Edits to an antibody Fv against a DUF7793 domain-containing protein from Candidatus Amesbacteria

Target sequence: MPNQVFLGEDGFIHNIVQGDQDATAAQYIHDQTVKLASQLSVSNRPIKILSDLTDIGKVDSNARRIASNIIQETEVNKVAIFGGNRLMRHMVNLVIKATGKTDRVRYFDAFDQAISWLKS

Starting Fv, numbered sequentially along its heavy (H:) and light (L:) chains: VH: EVQLLESGGGVVQPGGSLRLSCAASGFNFKKYDMNWVRQAPGRGLEWVSAISEHNHITYYADSVKGRFTISRDNSKNTLYLQMNSLRAEDTAVYYCAKDSDGDSDWDFPDGLAYWGQGTLVTVSS VL: DIVMTQSPLSLPVTPGEPASISCRSSQSLDVLGGINLLDWYLQKPGQSPQLLIYLARTRASGVPDRFSGSGSGTDFTLKISRVEAEDVGVYYCMQDYGDPPTFGQGTRLEIK

In silico complex, binder last:
């Protein structure tokens, strides 16, 4: 139901994406992520994001567009994404290829792989 | 070059079990999703199961859920399909298949570019 | 499950002539406004399937340019501009949008 966006003790921005995603839900994630990224940037800290799609539902076309814009607009060091269903994995990988950010954004099967990559 | 070699097919009674193997070579096996696809004699193709690059996510067609288990051993470059409670309608040639050799990373939706030669499973009384 | 419907199911062709195979899905395969998760495969007699086209329009490595894919949403077409004897076999479309992926029933292309 509600999406969660927070700065964790690990220093990473955590996005927990739950339920069906429309433009309003995706805009909330966008706005909170940009806010936290700005805080990290001002403190000269790396911007590393962990997105958990484990409980994601259906994603409408507006939400997909907003999610694509977040990846393109944010000056991130690394984004790790995990969970979700087959369609979500396909969508994420297509966006990564289209944006050319294959060295900064990656999809993983599980949390531990995502965390390991963010720490490297 | 990419090679996929299935084995473990044979004749089995209804209710029996078989374990199929697919030996992979010529690519970095652990980086790719792997798939099983089957074809009953004289019939079309049916996707059966897939497993993600690190054994964390498995997918199954409804027709095999609860009876088949896909797994992989990345240290042996081998894909497995454990088939239990076999039925006559499971009679088919079973292929293993992998995605195209695009990026070395992740489940990229560029089709099943590489297929093995298949192994025949016959379920008959 | 997404149902994939091919037509025709049998396609006799004179060598050198064009051929066209239709594939329709029970729901849209469009992702990200213009990318469609539809593949085309050929299974030649006695062989394993081989990939021809992915993402509806992208030709796989080593596939001759007489093969082309088109369409979007729910309607897709595979065209062969000039059929050759080696093109005989069964053509399948497959969607990779839904869970599970599903194939069409196949189109048998034969030389008449």
């Amino acid at each position: 139901m509600p999406n969660q966006v927070f700065l964790g003790e690990d220093g990473f921005i955590h996005n927990i994406v739950q339920g069906d995603q429309d433009a309003t839900a995706a805009q909330y994630i966008h706005d909170q992520t940009v806010k936290l990224a700005s805080q990290l940037s001002v403190s000269n800290r790396p911007i590393k994001i962990l997105s958990d799609l484990t409980d994601i539902g259906k994603v409408d076309s507006n939400a997909r567009r907003i999610a694509s814009n977040i990846i393109q607009e944010t000056e991130v060091n690394k984004v790790a994404i995990f969970g979700g269903n087959r369609l979500m994995r396909h969508m994420v990988n297509l966006v990564i290829k289209a944006t050319g950010k294959t060295d900064r954004v990656r999809y993983f099967d599980a949390f531990d792989q995502a965390i390991s990559w963010l720490k490297s | 070059e990419v090679q996929l070699l299935e084995s473990g097919g044979g004749v089995v009674q209804p209710g029996g079990s078989l374990r199929l193997s697919c030996a992979a070579s010529g690519f970095n096996f652990k980086k790719y999703d792997m798939n099983w696809v089957r074809q009953a004699p004289g019939r079309g193709l049916e996707w059966v199961s897939a497993i993600s690059e690190h054994n964390h996510i498995t997918y199954y067609a409804d027709s095999v859920k609860g009876r088949f288990t896909i797994s992989r051993d990345n240290s042996k470059n081998t894909l497995y399909l454990q088939m239990n409670s076999l039925r006559a309608e499971d009679t088919a040639v079973y292929y293993c298949a992998k995605d195209s050799d695009g990026d070395s990373d992740w489940d990229f939706p560029d089709g099943l570019a590489y297929w093995g030669q298949g192994t025949l499973v016959t379920v008959s009384s | 499950d997404i149902v994939m419907t091919q037509s025709p199911l049998s396609l006799p062709v004179t060598p050198g002539e064009p051929a066209s195979i239709s594939c329709r899905s029970s729901q849209s395969l469009d992702v990200l406004g213009g990318i469609n998760l539809l593949d085309w495969y050929l299974q030649k007699p006695g062989q394993s399937p081989q990939l021809l086209i992915y993402l509806a329009r992208t030709r796989a490595s080593g596939v001759p340019d007489r093969f082309s894919g088109s369409g979007s949403g729910t309607d897709f077409t595979l065209k062969i501009s000039r059929v050759e004897a080696e093109d005989v076999g069964v053509y399948y479309c497959m969607q990779d949008y839904g869970d599970p992926p599903t194939f069409g029933q196949g189109t048998r292309l034969e030389i008449k």

None of these binders was made or assayed, and all structures and binding effects are computed predictions.

The first design had arginine in place of L:Gly98, in CDR-L3. The starting Fv, which served as the reference, had no reliable binding position, so its residues had no assignable contacts. The calculation disfavored the edit, and the placement stayed uncertain.

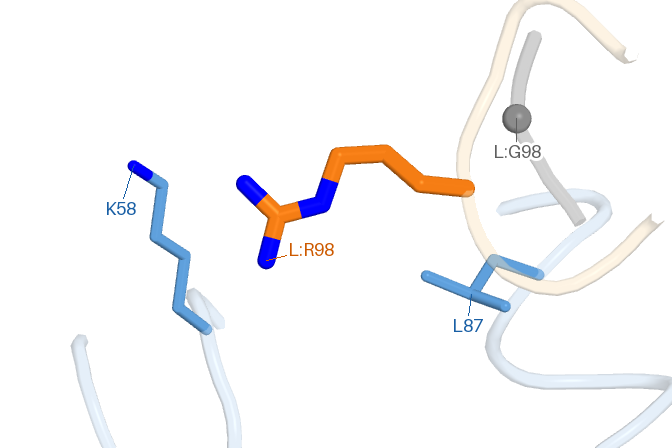
Arginine in place of L:Gly98 with target Lys58 and Leu87; close-ups show the old side chain gray, the new one orange and target residues blue. Throughout, dashed lines are the polar contacts of just the one model drawn; the description keeps to bonds found in a majority of the models.

Next came glutamine in place of L:Leu32, a polar amide for a hydrophobic side chain in CDR-L1. This was disfavored, with no settled complex to suggest why.

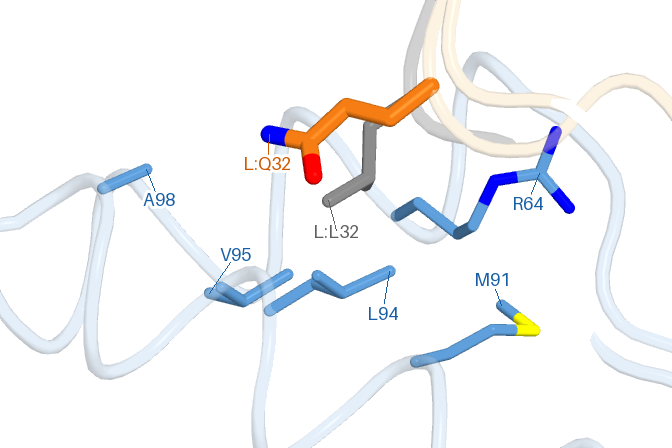
Glutamine in place of L:Leu32, with target Arg64, Met91 and Leu94.

One design combined phenylalanine in place of H:Tyr59 (CDR-H2), arginine in place of H:Pro109 (CDR-H3) and glutamate in place of L:Asp96 (CDR-L3). The calculation disfavored the set. The Fv still lacked a defined position, and the edits could not be judged separately.

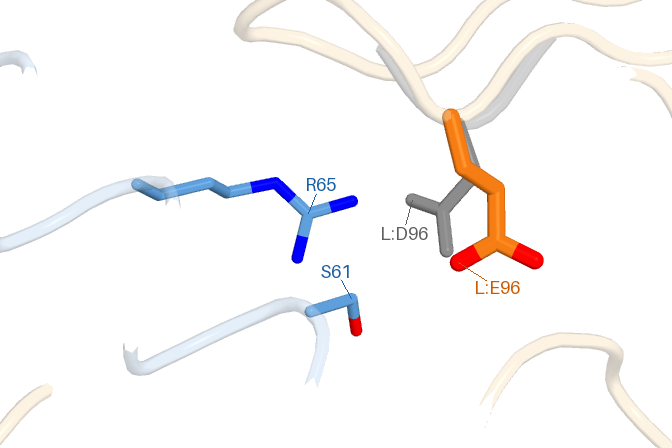
Glutamate in place of L:Asp96, with target Ser61 and Arg65.

Lysine in place of H:Glu53 reversed a charge in CDR-H2. It was disfavored by the calculation and yielded no dependable contacts.

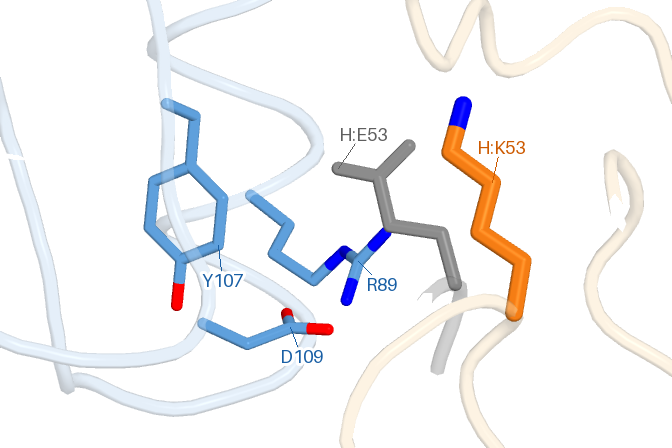
Lysine in place of H:Glu53, with target Arg89, Tyr107 and Asp109.

Asparagine in place of H:Ser52, in CDR-H2, was tried with tyrosine in place of H:Trp106 and alanine in place of H:Pro109, both in CDR-H3. Together they were disfavored, and the docking remained unresolved.

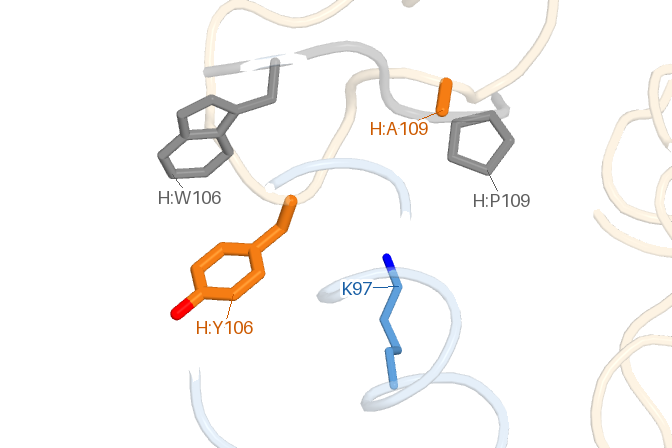
Tyrosine in place of H:Trp106 and alanine in place of H:Pro109, with target Lys97.

Leucine in place of L:Asp96 removed a negative charge from CDR-L3. The calculation preferred the reference, though neither model was firm enough to give a reason.

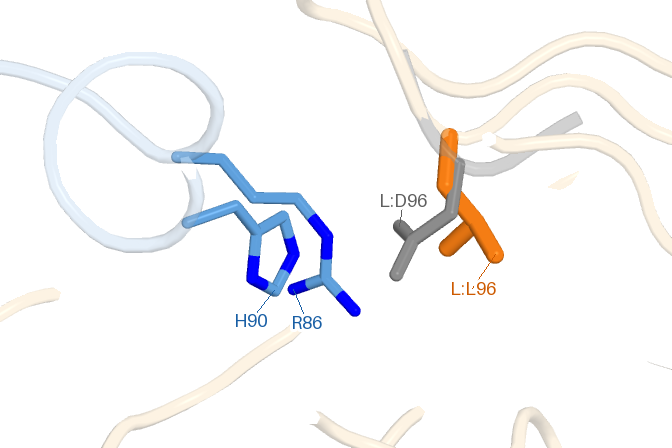
Leucine in place of L:Asp96, with target Arg86 and His90.

Methionine in place of L:Leu32 kept that position hydrophobic but made it more flexible. The design was disfavored and, like the glutamine version, found no clear site.

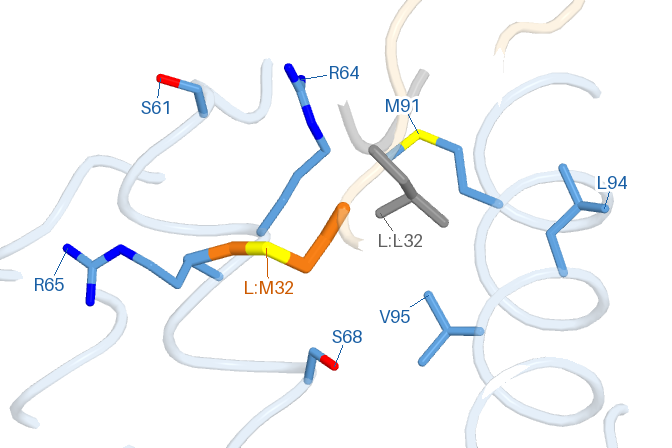
Methionine in place of L:Leu32, with target residues including Arg64, Met91 and Leu94.

Aspartate in place of L:Ile35 put a short acidic side chain into CDR-L1, where the isoleucine had no established partner. The calculation favored it, and it became the reference. The Fv now took a defined position, with L:Asp35 against Leu94 on a target helix. A carboxylate is an unlikely match for leucine, so that contact did not explain the gain.

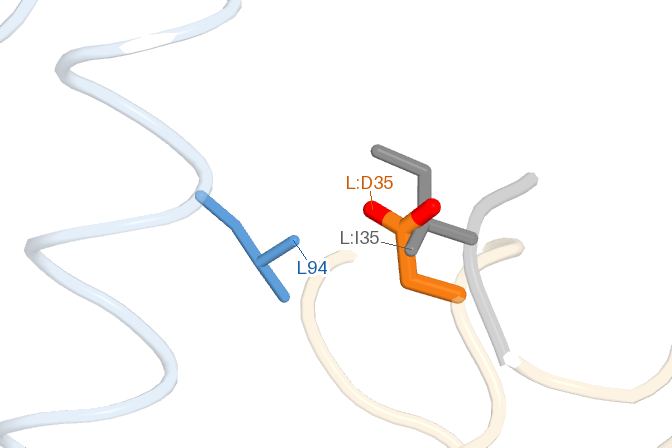
Aspartate in place of L:Ile35, with target Leu94.

The following design had phenylalanine in place of H:Asp110, a CDR-H3 residue with no consistent hold on the target. This edit was favored and carried forward alongside L:Asp35. The ring lay against target His90, Asn93 and Leu94, probably covering helix surface that a small charged group suited poorly. H:Pro109 gave up its contacts with target His90 and Leu94, and H:Asp107 lost a backbone hydrogen bond to target Asn93. New backbone hydrogen bonds linked H:His54 to target Asp109, and L:Asp30 and L:Val31 to target Arg64.

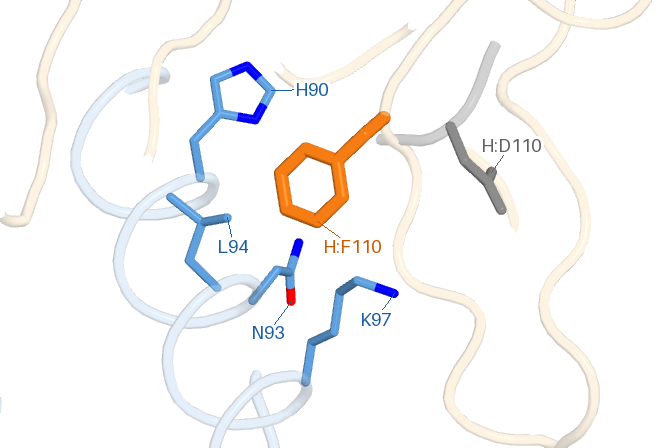
Phenylalanine in place of H:Asp110, with target His90, Asn93, Leu94 and Lys97.

Tyrosine in place of H:Asn35 (CDR-H1), histidine in place of H:Phe110 and phenylalanine in place of L:Tyr97 (CDR-L3) were then introduced together. The asparagine had only grazed target Arg86, while H:Phe110 had covered the helix around His90. L:Tyr97 had hydrogen-bonded to target Arg64 and rested on Leu87. The calculation strongly disfavored this design, and the defined binding position disappeared. A more polar ring at H:110, the missing hydroxyl at L:97 or crowding at H:35 could each have contributed.

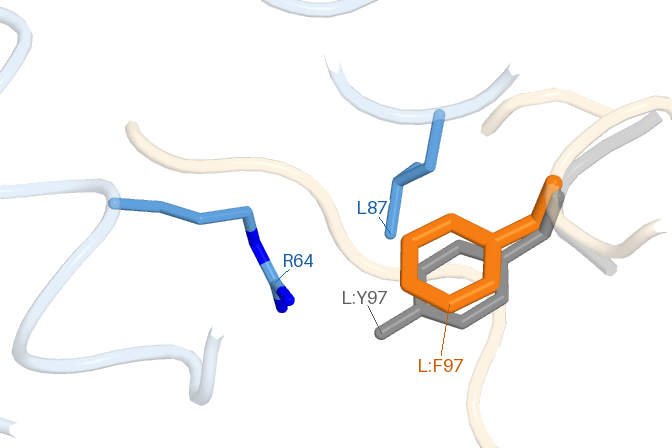
Phenylalanine in place of L:Tyr97, with target Arg64 and Leu87.

Another design had leucine in place of H:Phe110, tyrosine in place of L:Leu32 and methionine in place of L:Tyr97. L:Leu32 had touched target Arg64 and Met91, and the two aromatic residues had the contacts just described. The combination was heavily disfavored, and again the Fv could not be placed reliably. This design and the preceding one both replaced H:Phe110 and L:Tyr97, suggesting that at least one helped anchor the complex, although neither design isolated the cause.

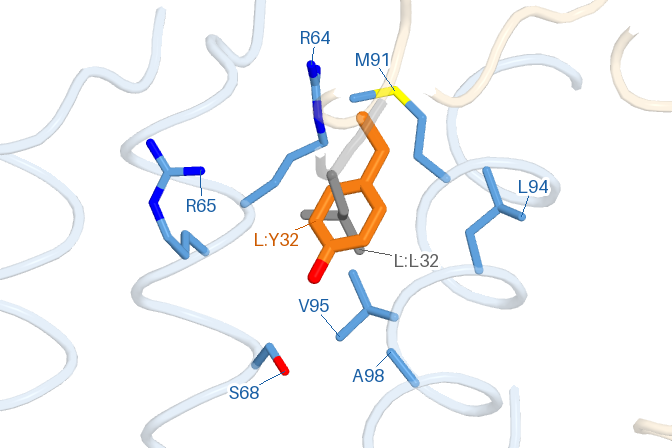
Tyrosine in place of L:Leu32, with target residues including Arg64, Met91 and Leu94.

Proline in place of H:Glu53 and serine in place of H:His54, both in CDR-H2, were combined with tyrosine in place of H:Trp106. The glutamate had formed a salt bridge with target Arg89 but also sat against the like-charged target Asp109. The histidine had touched target Asp109 and Gln113, hydrogen-bonding to both, to Asp109 through the backbone. The tryptophan had leaned on target Thr102 and Arg106. The calculation strongly favored the combination, and all three edits entered the reference.

H:Pro53 kept contact with target Asp109, giving up the salt bridge but presumably relieving the repulsion. H:Ser54 retained the backbone bond, added a side-chain hydrogen bond to that aspartate and still touched Gln113. H:Tyr106 nestled among target Asn93, Ile96, Thr102 and Arg106, hydrogen-bonding to Asn93 and the backbone of Tyr107. Nearby, H:Ser52 and H:Ile57 closed in on target Asp109, and H:Asp105 gained a salt bridge with target Arg106. The light chain lost its backbone bonds to target Arg64, and L:Val31 left Leu87. The gain could not be assigned to one edit. The same tyrosine had been part of a disfavored design earlier, but with different companion edits and no settled interface.

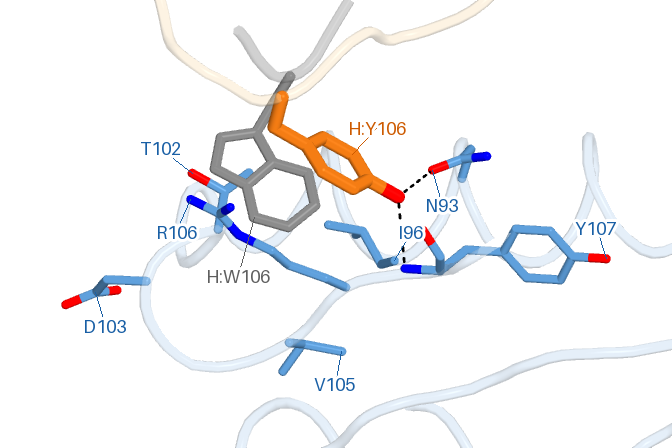
Tyrosine in place of H:Trp106, with target residues including Asn93, Ile96, Thr102, Arg106 and Tyr107.

Asparagine in place of H:Ser52 was tried again, now with serine in place of H:Asp105 and serine in place of H:Phe108, both in CDR-H3. H:Ser52 had hydrogen-bonded to target Asp109, and H:Asp105 had paired with target Arg106. H:Phe108 had spread across target Asn93, Ile96, Lys97 and Thr102. This design was disfavored by a wide margin. None of the new residues kept a lasting contact, and the Fv shifted. H:Asp99 and L:Asp96 gained contacts with target Arg86, while CDR-H2 lost contacts with Asp109, Ala110 and Gln113. Removing polar partners and a broad aromatic surface at once probably loosened the heavy chain's hold.

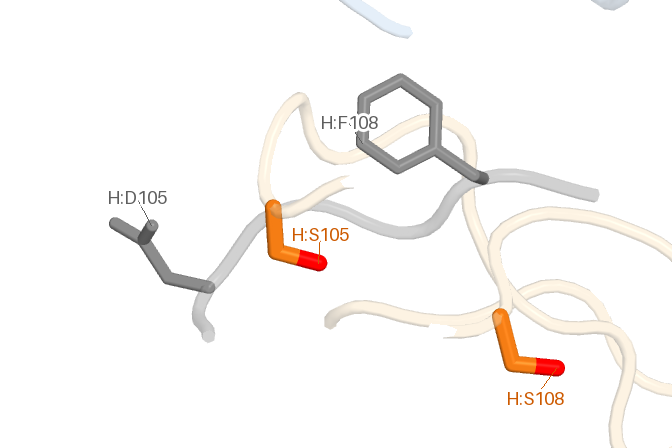
Serine in place of H:Phe108 and of H:Asp105, with no target residue near enough to be drawn.

Phenylalanine in place of H:Tyr106 removed only the hydroxyl from the residue that had hydrogen-bonded to target Asn93 and the Tyr107 backbone. The calculation strongly disfavored the edit. The ring touched target Thr102, Asp103 and Arg106, but lost those hydrogen bonds and its contact with Ile96. The salt bridge from H:Asp105 also went, as did the contacts of H:Ser54 with target Gln113 and H:Pro109 with target Arg89, although L:Val31 regained Leu87. The hydroxyl therefore appeared to hold the ring between the target's helix and strand, and perhaps to steady the surrounding loop.

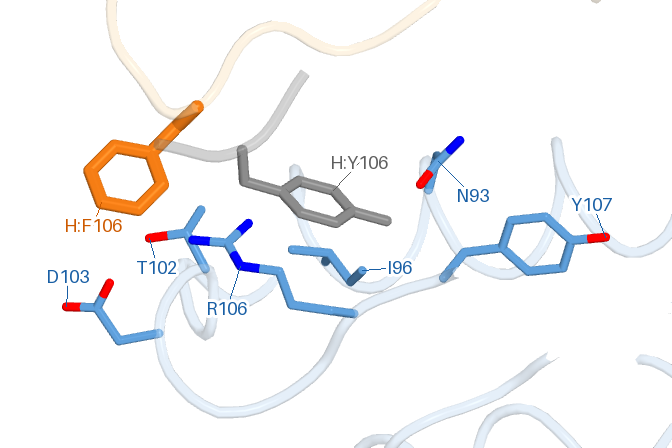
Phenylalanine in place of H:Tyr106, with target residues including Asn93, Ile96, Thr102, Arg106 and Tyr107.

The best design overall carried L:Asp35, H:Pro53, H:Ser54, H:Tyr106 and H:Phe110. It was strongly favored over the starting Fv and had a confidently predicted interface.

Final sequence: VH: EVQLLESGGGVVQPGGSLRLSCAASGFNFKKYDMNWVRQAPGRGLEWVSAISPSNHITYYADSVKGRFTISRDNSKNTLYLQMNSLRAEDTAVYYCAKDSDGDSDYDFPFGLAYWGQGTLVTVSS VL: DIVMTQSPLSLPVTPGEPASISCRSSQSLDVLGGDNLLDWYLQKPGQSPQLLIYLARTRASGVPDRFSGSGSGTDFTLKISRVEAEDVGVYYCMQDYGDPPTFGQGTRLEIK

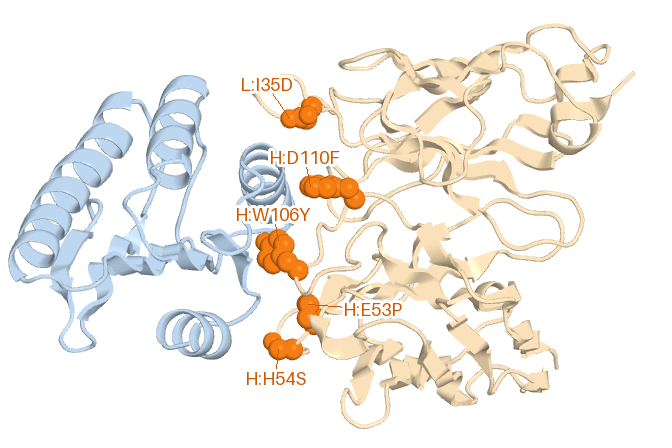
The whole final complex, with the target pale blue, the binder pale orange and side chains differing from the start as orange spheres.

Against this target, the predictions favored aromatic cover from CDR-H3 on the helix bearing His90 to Lys97: phenylalanine at H:110 over His90 and Leu94, H:Phe108 beside Ile96, and tyrosine at H:106 bridging Asn93 and the Tyr107 backbone. Single edits supported H:Phe110, the H:Tyr106 hydroxyl and, for unclear reasons, L:Asp35. The other preferences rested on grouped edits or modelled contacts. Target Asp109 was best met by small, neutral hydrogen-bond donors at H:52 and H:54, with proline between them. Target Arg86, Arg89 and Arg106 paired with L:Asp96, H:Asp33 and H:Asp105, respectively, while L:Tyr97 covered target Leu87 and L:Val31 covered Met91 and Leu94. The predictions argued against removing the H:106 hydroxyl and, less directly, against placing an acid beside target Asp109 or replacing several contacting side chains of CDR-H3 and its neighboring loops at once.